Q: The target is a bacterial protein of the universal stress protein family: MFERILYPTDFSDVSKKAMGYVKQLKDAGAKEVTVLHVIDERSLTGSVHEVFIDFMAVENELRKIADEECGKLVAQFLEKGLNAKFRIEKGIPFLEILKVSKEEKSSIIVIGSHGKSNIEEMLLGSVSEAVIRKADQPVLVVKR

The starting design is a 63-residue minibinder: MEIEKIAETPYAEAYLIRDEEDGEETKFVPAEFKNSDGEIIYQFYVPEELAEEFLEEAEALLK

The two are predicted to dock like this:
Amino acid sequence: MFERILYPTDFSDVSKKAMGYVKQLKDAGAKEVTVLHVIDERSLTGSVHEVFIDFMAVENELRKIADEECGKLVAQFLEKGLNAKFRIEKGIPFLEILKVSKEEKSSIIVIGSHGKSNIEEMLLGSVSEAVIRKADQPVLVVKR
Amino acid sequence: MEIEKIAETPYAEAYLIRDEEDGEETKFVPAEFKNSDGEIIYQFYVPEELAEEFLEEAEALLK
């Protein structure tokens, strides 16, 4: 049940901790990782009429950054002996995570918490909470 | 809330957490793995229909 990992990431500092868990998941049978980054479409469109914003240029820069960061992560997973690839999607983060998990037939989702550092008991962000509530597979939460 | 110890090794203990006080059906079950110092080393949220299979396969994570 750990063979096919989906790793959604916003490129925060949890990547080092996630790499630690991946080695243990490999020993439990993990064979591949899909790194997923979701460009939040709500940040690319506005109802603001007074200012012209070139959202295509913003999206292109975000895709370039995501491509570079996902490539680094894939290289690290490959070094640990896992088959790895990445996907960059645009949409509402938790919806895209669930959609890609079904497309890739992921058996486990590894997701970072978005907990506030000054409120440690509130360790889940809105994206991770929505994924946990709706996922059809185990979800491993990586704390900051 | 019910907490059940489901596995123990010299290195870690695993617990299943069930919330029975929620009026809505809970789709997932939290599973916490703790080291001998009581620190959480893994935190999983598992669909309820997978809980027993998960517990059988998760033993490998305690090694």

Where do they meet?

A: Binder strand 5 pairs through its backbone with target Val139 and Val141, laying side chains over target Ile108, Ile132 and Leu140. The binder's helix covers target Met1, Phe2, Leu25 and Ala28, while strand 3 reaches target Arg133. All structures and binding effects here are computed, not measured.

Q: Trial 1 makes A58M and L61D in the binder's helix. Ala58 grazes target Phe2, and Leu61 rests on target Leu25 and Ala28. What happens?

A: Predicted affinity falls, and no reliable pose emerges. A charged aspartate probably suits that nonpolar patch poorly, though the larger methionine could also crowd it.

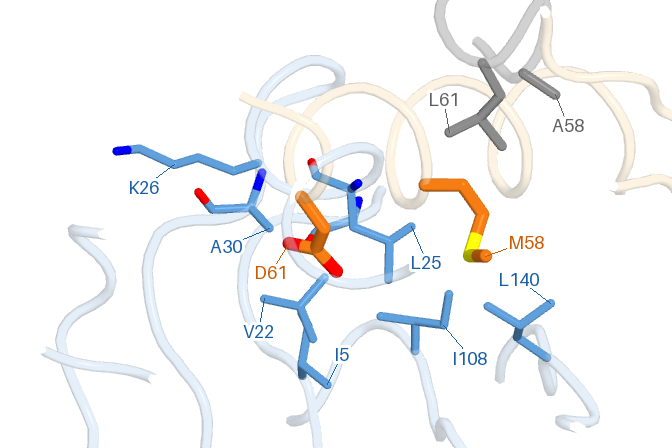
L61D and A58M on the earlier pose, with old side chains gray, new ones orange and target residues, including Phe2 and Leu25, blue. Throughout, dashed lines are the polar contacts of just the one model drawn; some don't hold up in repeat predictions, and the text doesn't count them.

Q: Trial 2 is E21Y, on strand 2, where binder Glu21 has no lasting contact with the target. Does it matter?

A: It brings a predicted gain, and E21Y is carried forward. The tyrosine has no steady partner either, although binder Leu61 now reaches target Phe2. The contacts leave the gain largely unexplained.

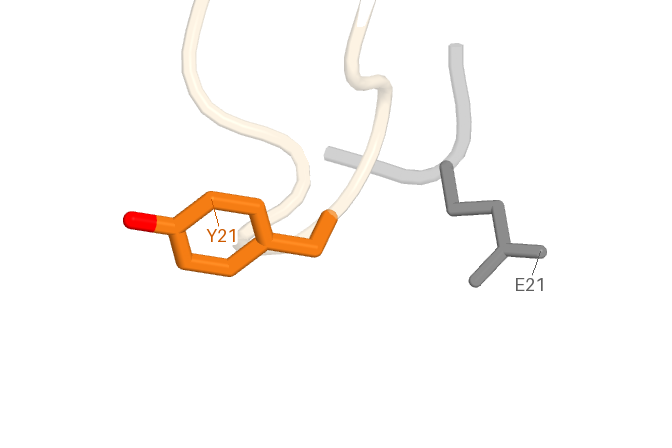
E21Y, with the old binder laid onto the new pose and no target residue near enough to draw.

Q: Trial 3 pairs D22E with Y45R. Binder Asp22 is in a loop without steady target contacts; Tyr45 covers target Ile132 and Val141 and pairs with the Val139 backbone. The result?

A: A large predicted loss, with no dependable placement of the binder. The likelier cause is arginine bringing charge to a hydrophobic surface.

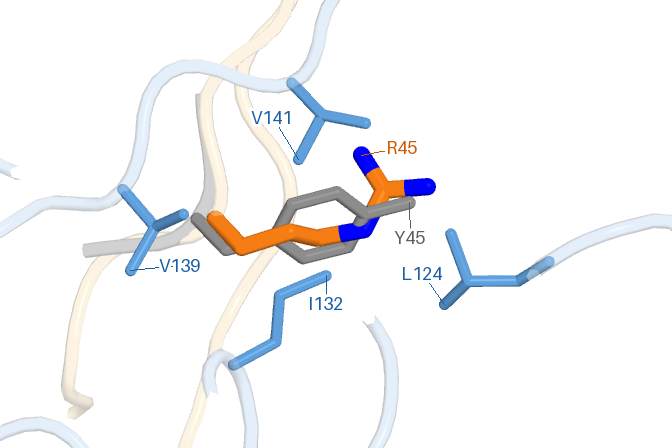
Y45R beside target Leu124, Ile132, Val139 and Val141.

Q: What about trial 4, Q43E and F54Y? Binder Gln43 bonds backbone to backbone with target Val141, and Phe54, in the helix, touches target Met1 and Phe2.

A: Predicted affinity falls sharply, and the pose is uncertain. Tyrosine's hydroxyl may be hard to bury there, but this trial cannot separate the edits.

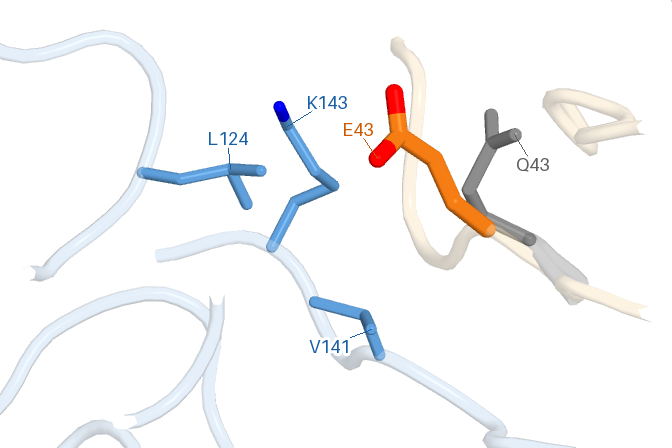
Q43E near target Leu124, Val141 and Lys143.

Q: Trial 5 tries F28M and I41F. Binder Phe28 lies against target Ile132 and Arg133, and Ile41 makes a backbone hydrogen bond to target Tyr21. Any change?

A: The pair is predicted to be tolerated, with affinity about level, and is not kept. Met28 touches target Ile132 and Ala135, and Phe41 retains the backbone bond, so both plausibly do much the same job as before.

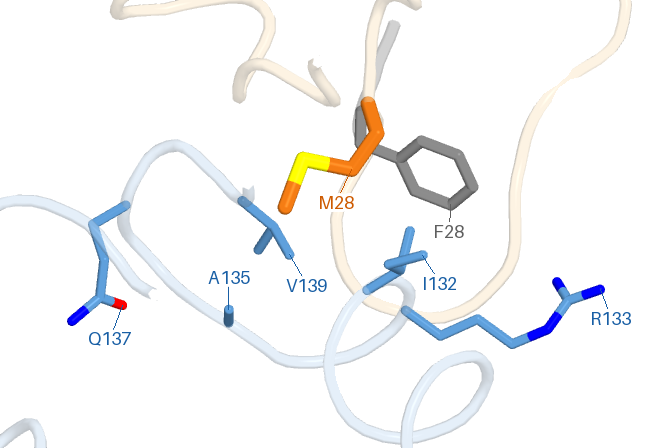
F28M with target Ile132, Arg133 and Ala135.

Q: Trial 6 combines Y45K, at the ring over target Ile132 and Val141, with E57F. Binder Glu57 touches target Met1 and hydrogen-bonds to its backbone. How does that fare?

A: It is predicted to be very damaging, and yields no trustworthy pose. Charge at position 45 is again suspect, though phenylalanine also cannot supply the glutamate's hydrogen bond.

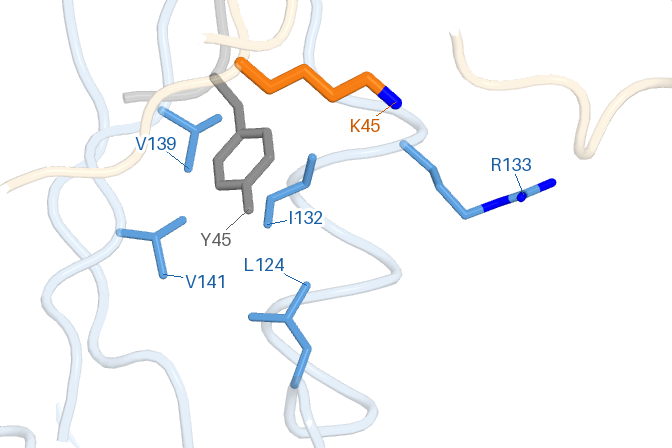
Y45K among target Ile132, Arg133, Val139 and Val141.

Q: Trial 7 makes F44H and P47E. Binder Phe44 sits against target Phe2, Ile108 and Leu140; Pro47, just past strand 5, meets target Asp136, Gln137 and Pro138. What follows?

A: A steep predicted loss, without a clear pose. Histidine may be too polar for that hydrophobic cluster, and glutamate could repel target Asp136.

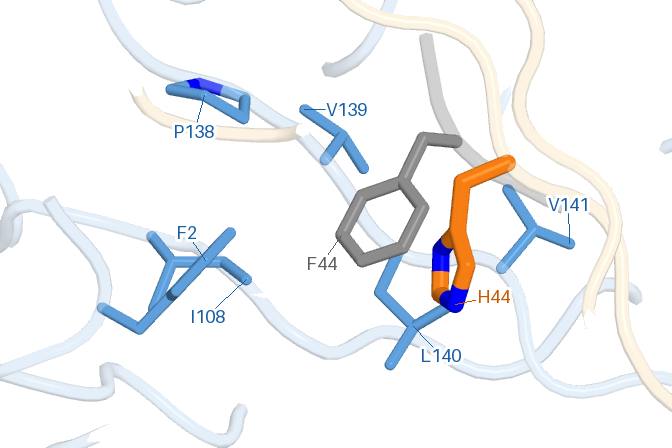
F44H on the earlier pose, with target Phe2, Ile108 and Leu140.

Q: Trial 8 changes the same phenylalanine with F44L, and the glutamate on target Met1 with E57P. And here?

A: Predicted affinity drops far, and the binder cannot be placed reliably. Leucine fills less space, and proline tends to break helices; either could be responsible.

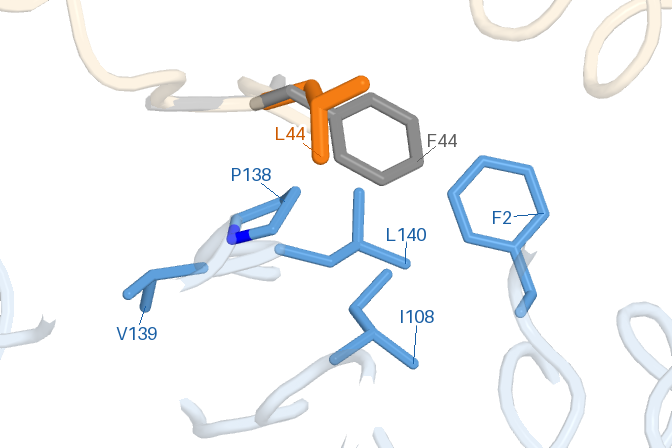
F44L facing target Phe2, Ile108 and Leu140.

Q: Trial 9 is F28E with F44M, replacing the rings on target Ile132 and Arg133 and in the cluster around target Ile108. What is predicted?

A: A large loss in predicted affinity, with the pose unresolved. Glutamate may suit target Ile132 less than phenylalanine or methionine does, and position 44 may need its ring, but neither edit is isolated.

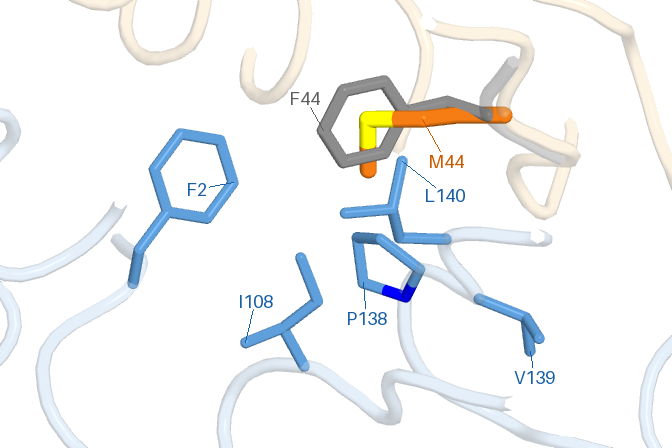
F44M near target Phe2, Ile108, Pro138 and Leu140.

Q: Trial 10 makes Q43E and E53Q. Binder Gln43 pairs with target Val141, and Glu53, in the helix, touches target Met1. How do they do?

A: Predicted affinity rises, making this the best design so far. Glu43 keeps the pairing and adds a salt bridge to target Lys143, a plausible source of the gain, while Gln53 stays on target Met1. Binder Leu61 picks up target Leu25, though Phe28 leaves target Ile132 and Glu57 loses its hydrogen bond. F54Y now looks the likelier problem in trial 4.

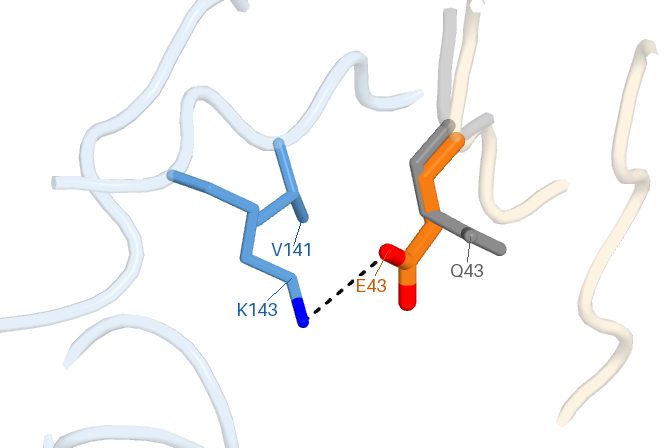
Q43E with target Val141 and Lys143.

Q: Trial 11 tries F28M and P47Y. Binder Phe28 now touches target Arg133, and Pro47 lies along target Asp136 to Pro138. What comes of it?

A: A heavy predicted loss. Met28 reaches target Ile132 and Ala135, and Tyr47 hydrogen-bonds to target Asp136 and the Ala135 backbone, but binder Thr26 loses its bond to target Arg133. Since F28M appears tolerated in trial 5, suspicion falls on removing the proline, which may shape the loop.

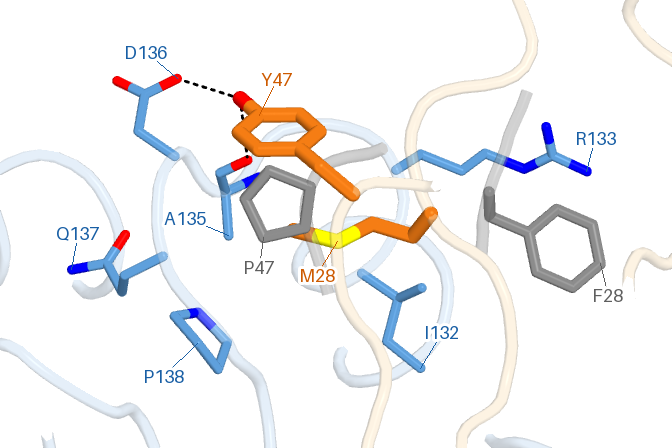
P47Y and F28M beside target Ile132, Arg133 and Ala135 through Pro138.

Q: Trial 12 is D19E alone. Binder Asp19, on strand 2, forms a salt bridge with target Arg133. What does the extra carbon do?

A: It is predicted to be damaging. Glu19 finds no steady partner, and the bond from binder Thr26 to target Arg133 disappears, although Glu57 regains its own. The charge is unchanged, so geometry probably matters.

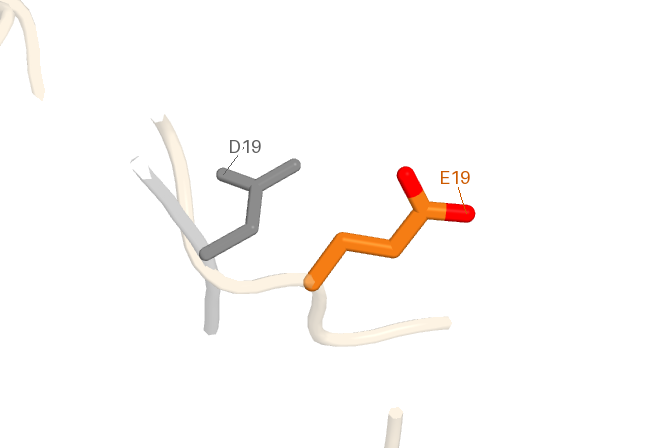
D19E, with the old binder laid onto the new pose and no target residue within drawing range.

Q: Trial 13 makes Y21K and E43F. In the best design so far, binder Tyr21 lies on target Glu129 and Arg133, and Glu43 bridges to target Lys143. The outcome?

A: Predicted affinity falls a long way. Lys21 forms a salt bridge with target Glu129, and Phe43 keeps the backbone pairing while leaning on target Val141. These apparently cannot replace the tyrosine's packing and the original bridge.

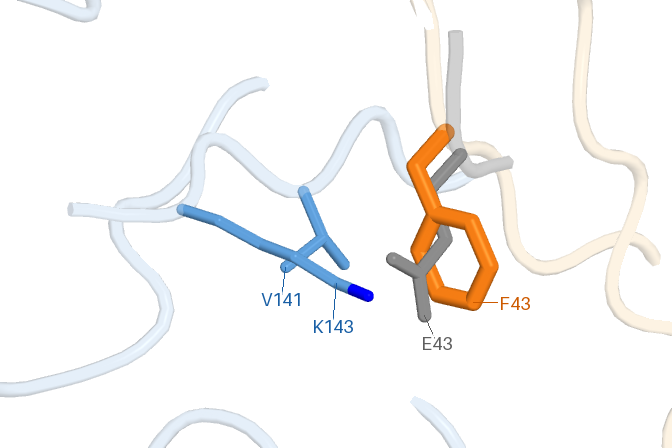
E43F next to target Val141 and Lys143.

Q: And trial 14, T26I, where the binder's strand 3 threonine hydrogen-bonds to target Arg133?

A: That gives a predicted loss. Isoleucine touches the arginine but has no hydroxyl to bond with it, the likely cost. Binder Tyr21 also trades target Glu129 for Lys134.

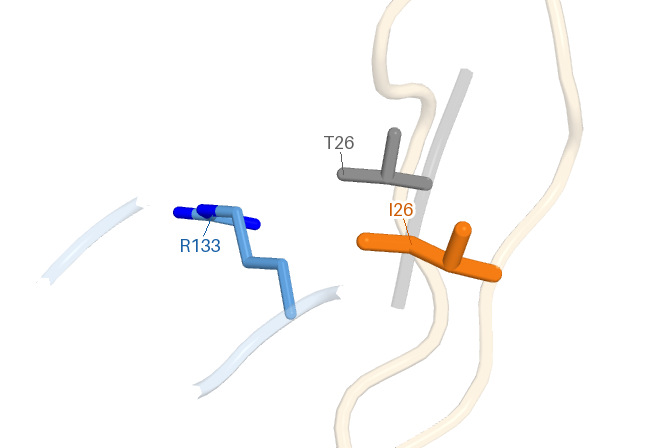
T26I beside target Arg133.

Q: Trial 15 combines Y21E and I41Q. Binder Tyr21 covers target Glu129 and Arg133, while Ile41 only brushes the target's own Tyr21. How does it compare?

A: The predicted loss is large. Gln41 makes a backbone hydrogen bond to target Tyr21, but Glu21 holds no contact, and binder Thr26 releases target Arg133. Undoing the edit from trial 2 probably contributes.

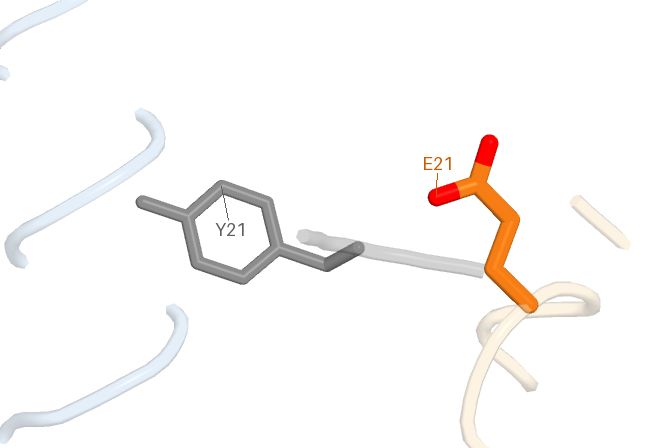
Y21E, with the old binder laid onto the new pose and no target residue close enough to show.

Q: Trial 16 makes Y42T and Y45L. Binder Tyr42 touches target Tyr21 and Leu140 and hydrogen-bonds to Gln24; Tyr45 covers target Ile132 and Val141. What then?

A: The pair is predicted to be severely damaging, leaving no convincing pose. Smaller side chains may cover too little surface. Leucine is uncharged, so charge alone cannot explain all the losses involving position 45.

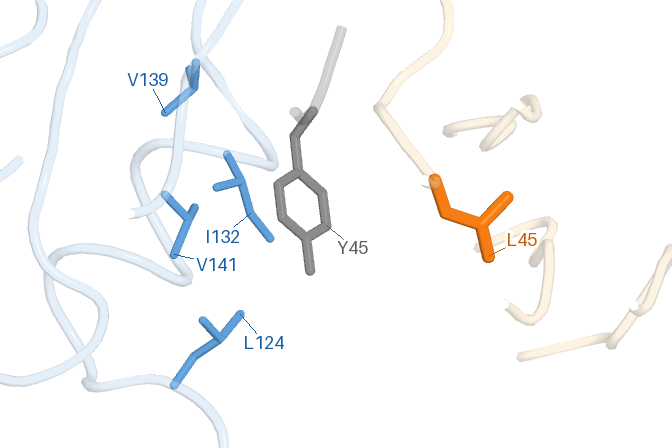
Y45L on the earlier pose, with target Leu124, Ile132, Val139 and Val141.

Q: Trial 17 pairs D22E, at the loop position without a steady partner, with A60Q. Binder Ala60, in the helix, touches target Ala28. Which way does it go?

A: It is predicted to be advantageous, and both edits are kept. Neither new residue holds a target contact. Binder Phe44 and Leu62 gain target Phe2, while Pro47, Gln53 and Leu61 lose some packing. The helix may settle differently, but the cause is unclear.

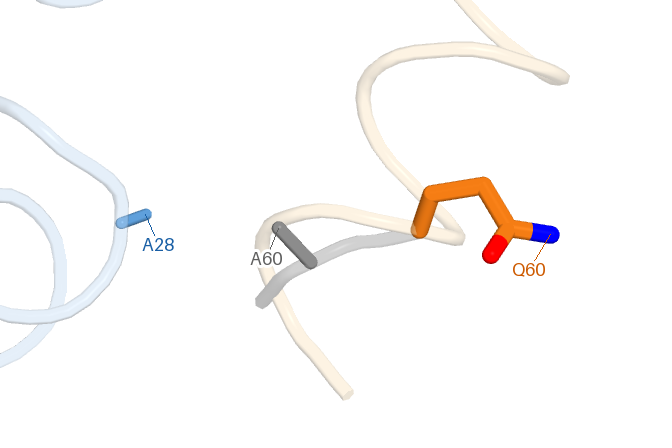
A60Q near target Ala28.

Q: Trial 18 makes E13D and D19E on strand 2. Binder Glu13 has no stable target contact, and Asp19 bridges to target Arg133. What happens?

A: Predicted affinity falls. Glu19 keeps the bridge this time, yet binder Thr26 again loses its bond to that arginine, and Tyr21 and Phe44 lose some packing. The longer side chain may disturb its neighbours, though E13D could contribute.

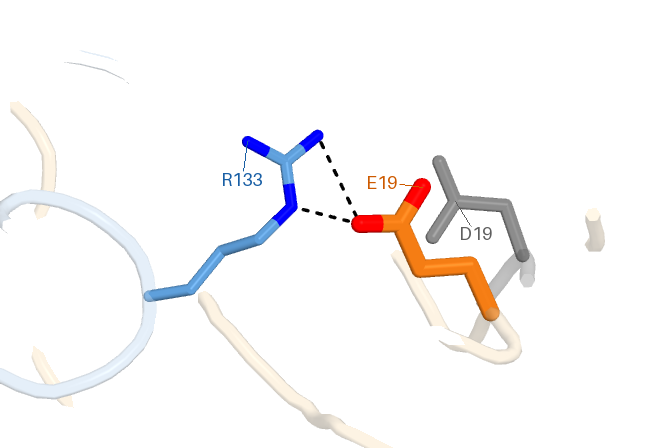
D19E with target Arg133.

Q: Which design is best overall?

A: The one from trial 17, carrying E21Y, D22E, Q43E, E53Q and A60Q: MEIEKIAETPYAEAYLIRDEYEGEETKFVPAEFKNSDGEIIYEFYVPEELAEQFLEEAEQLLK

It shows a large predicted gain over the start, with a confidently modelled interface.

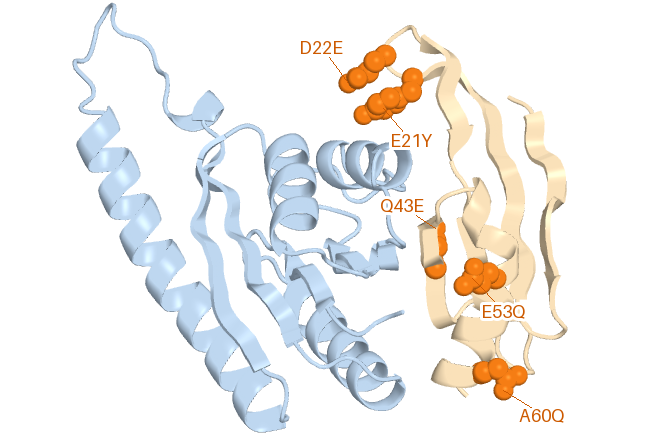
The final complex, with the target pale blue, the binder pale orange and side chains that differ from the start as orange spheres.

Q: What does this target want from a binder?

A: The predictions favor a strand paired with target Val139 and Val141, bearing aromatic Tyr42, Phe44 and Tyr45, with Glu43 opposite target Lys143 and Pro47 just beyond. They favor nonpolar helix residues, Phe54, Ala58, Leu61 and Leu62, around target Phe2. Around target Arg133, they prefer the binder's short acidic Asp19, aromatic Tyr21 and hydroxyl-bearing Thr26, with a hydrophobic residue at 28.

They argue against lengthening binder Asp19 or removing the Thr26 hydroxyl. Less certainly, because those edits come in pairs, they disfavor charging or shrinking the strand's aromatics, adding polarity at 54 or 61, replacing Pro47, and putting proline in the helix.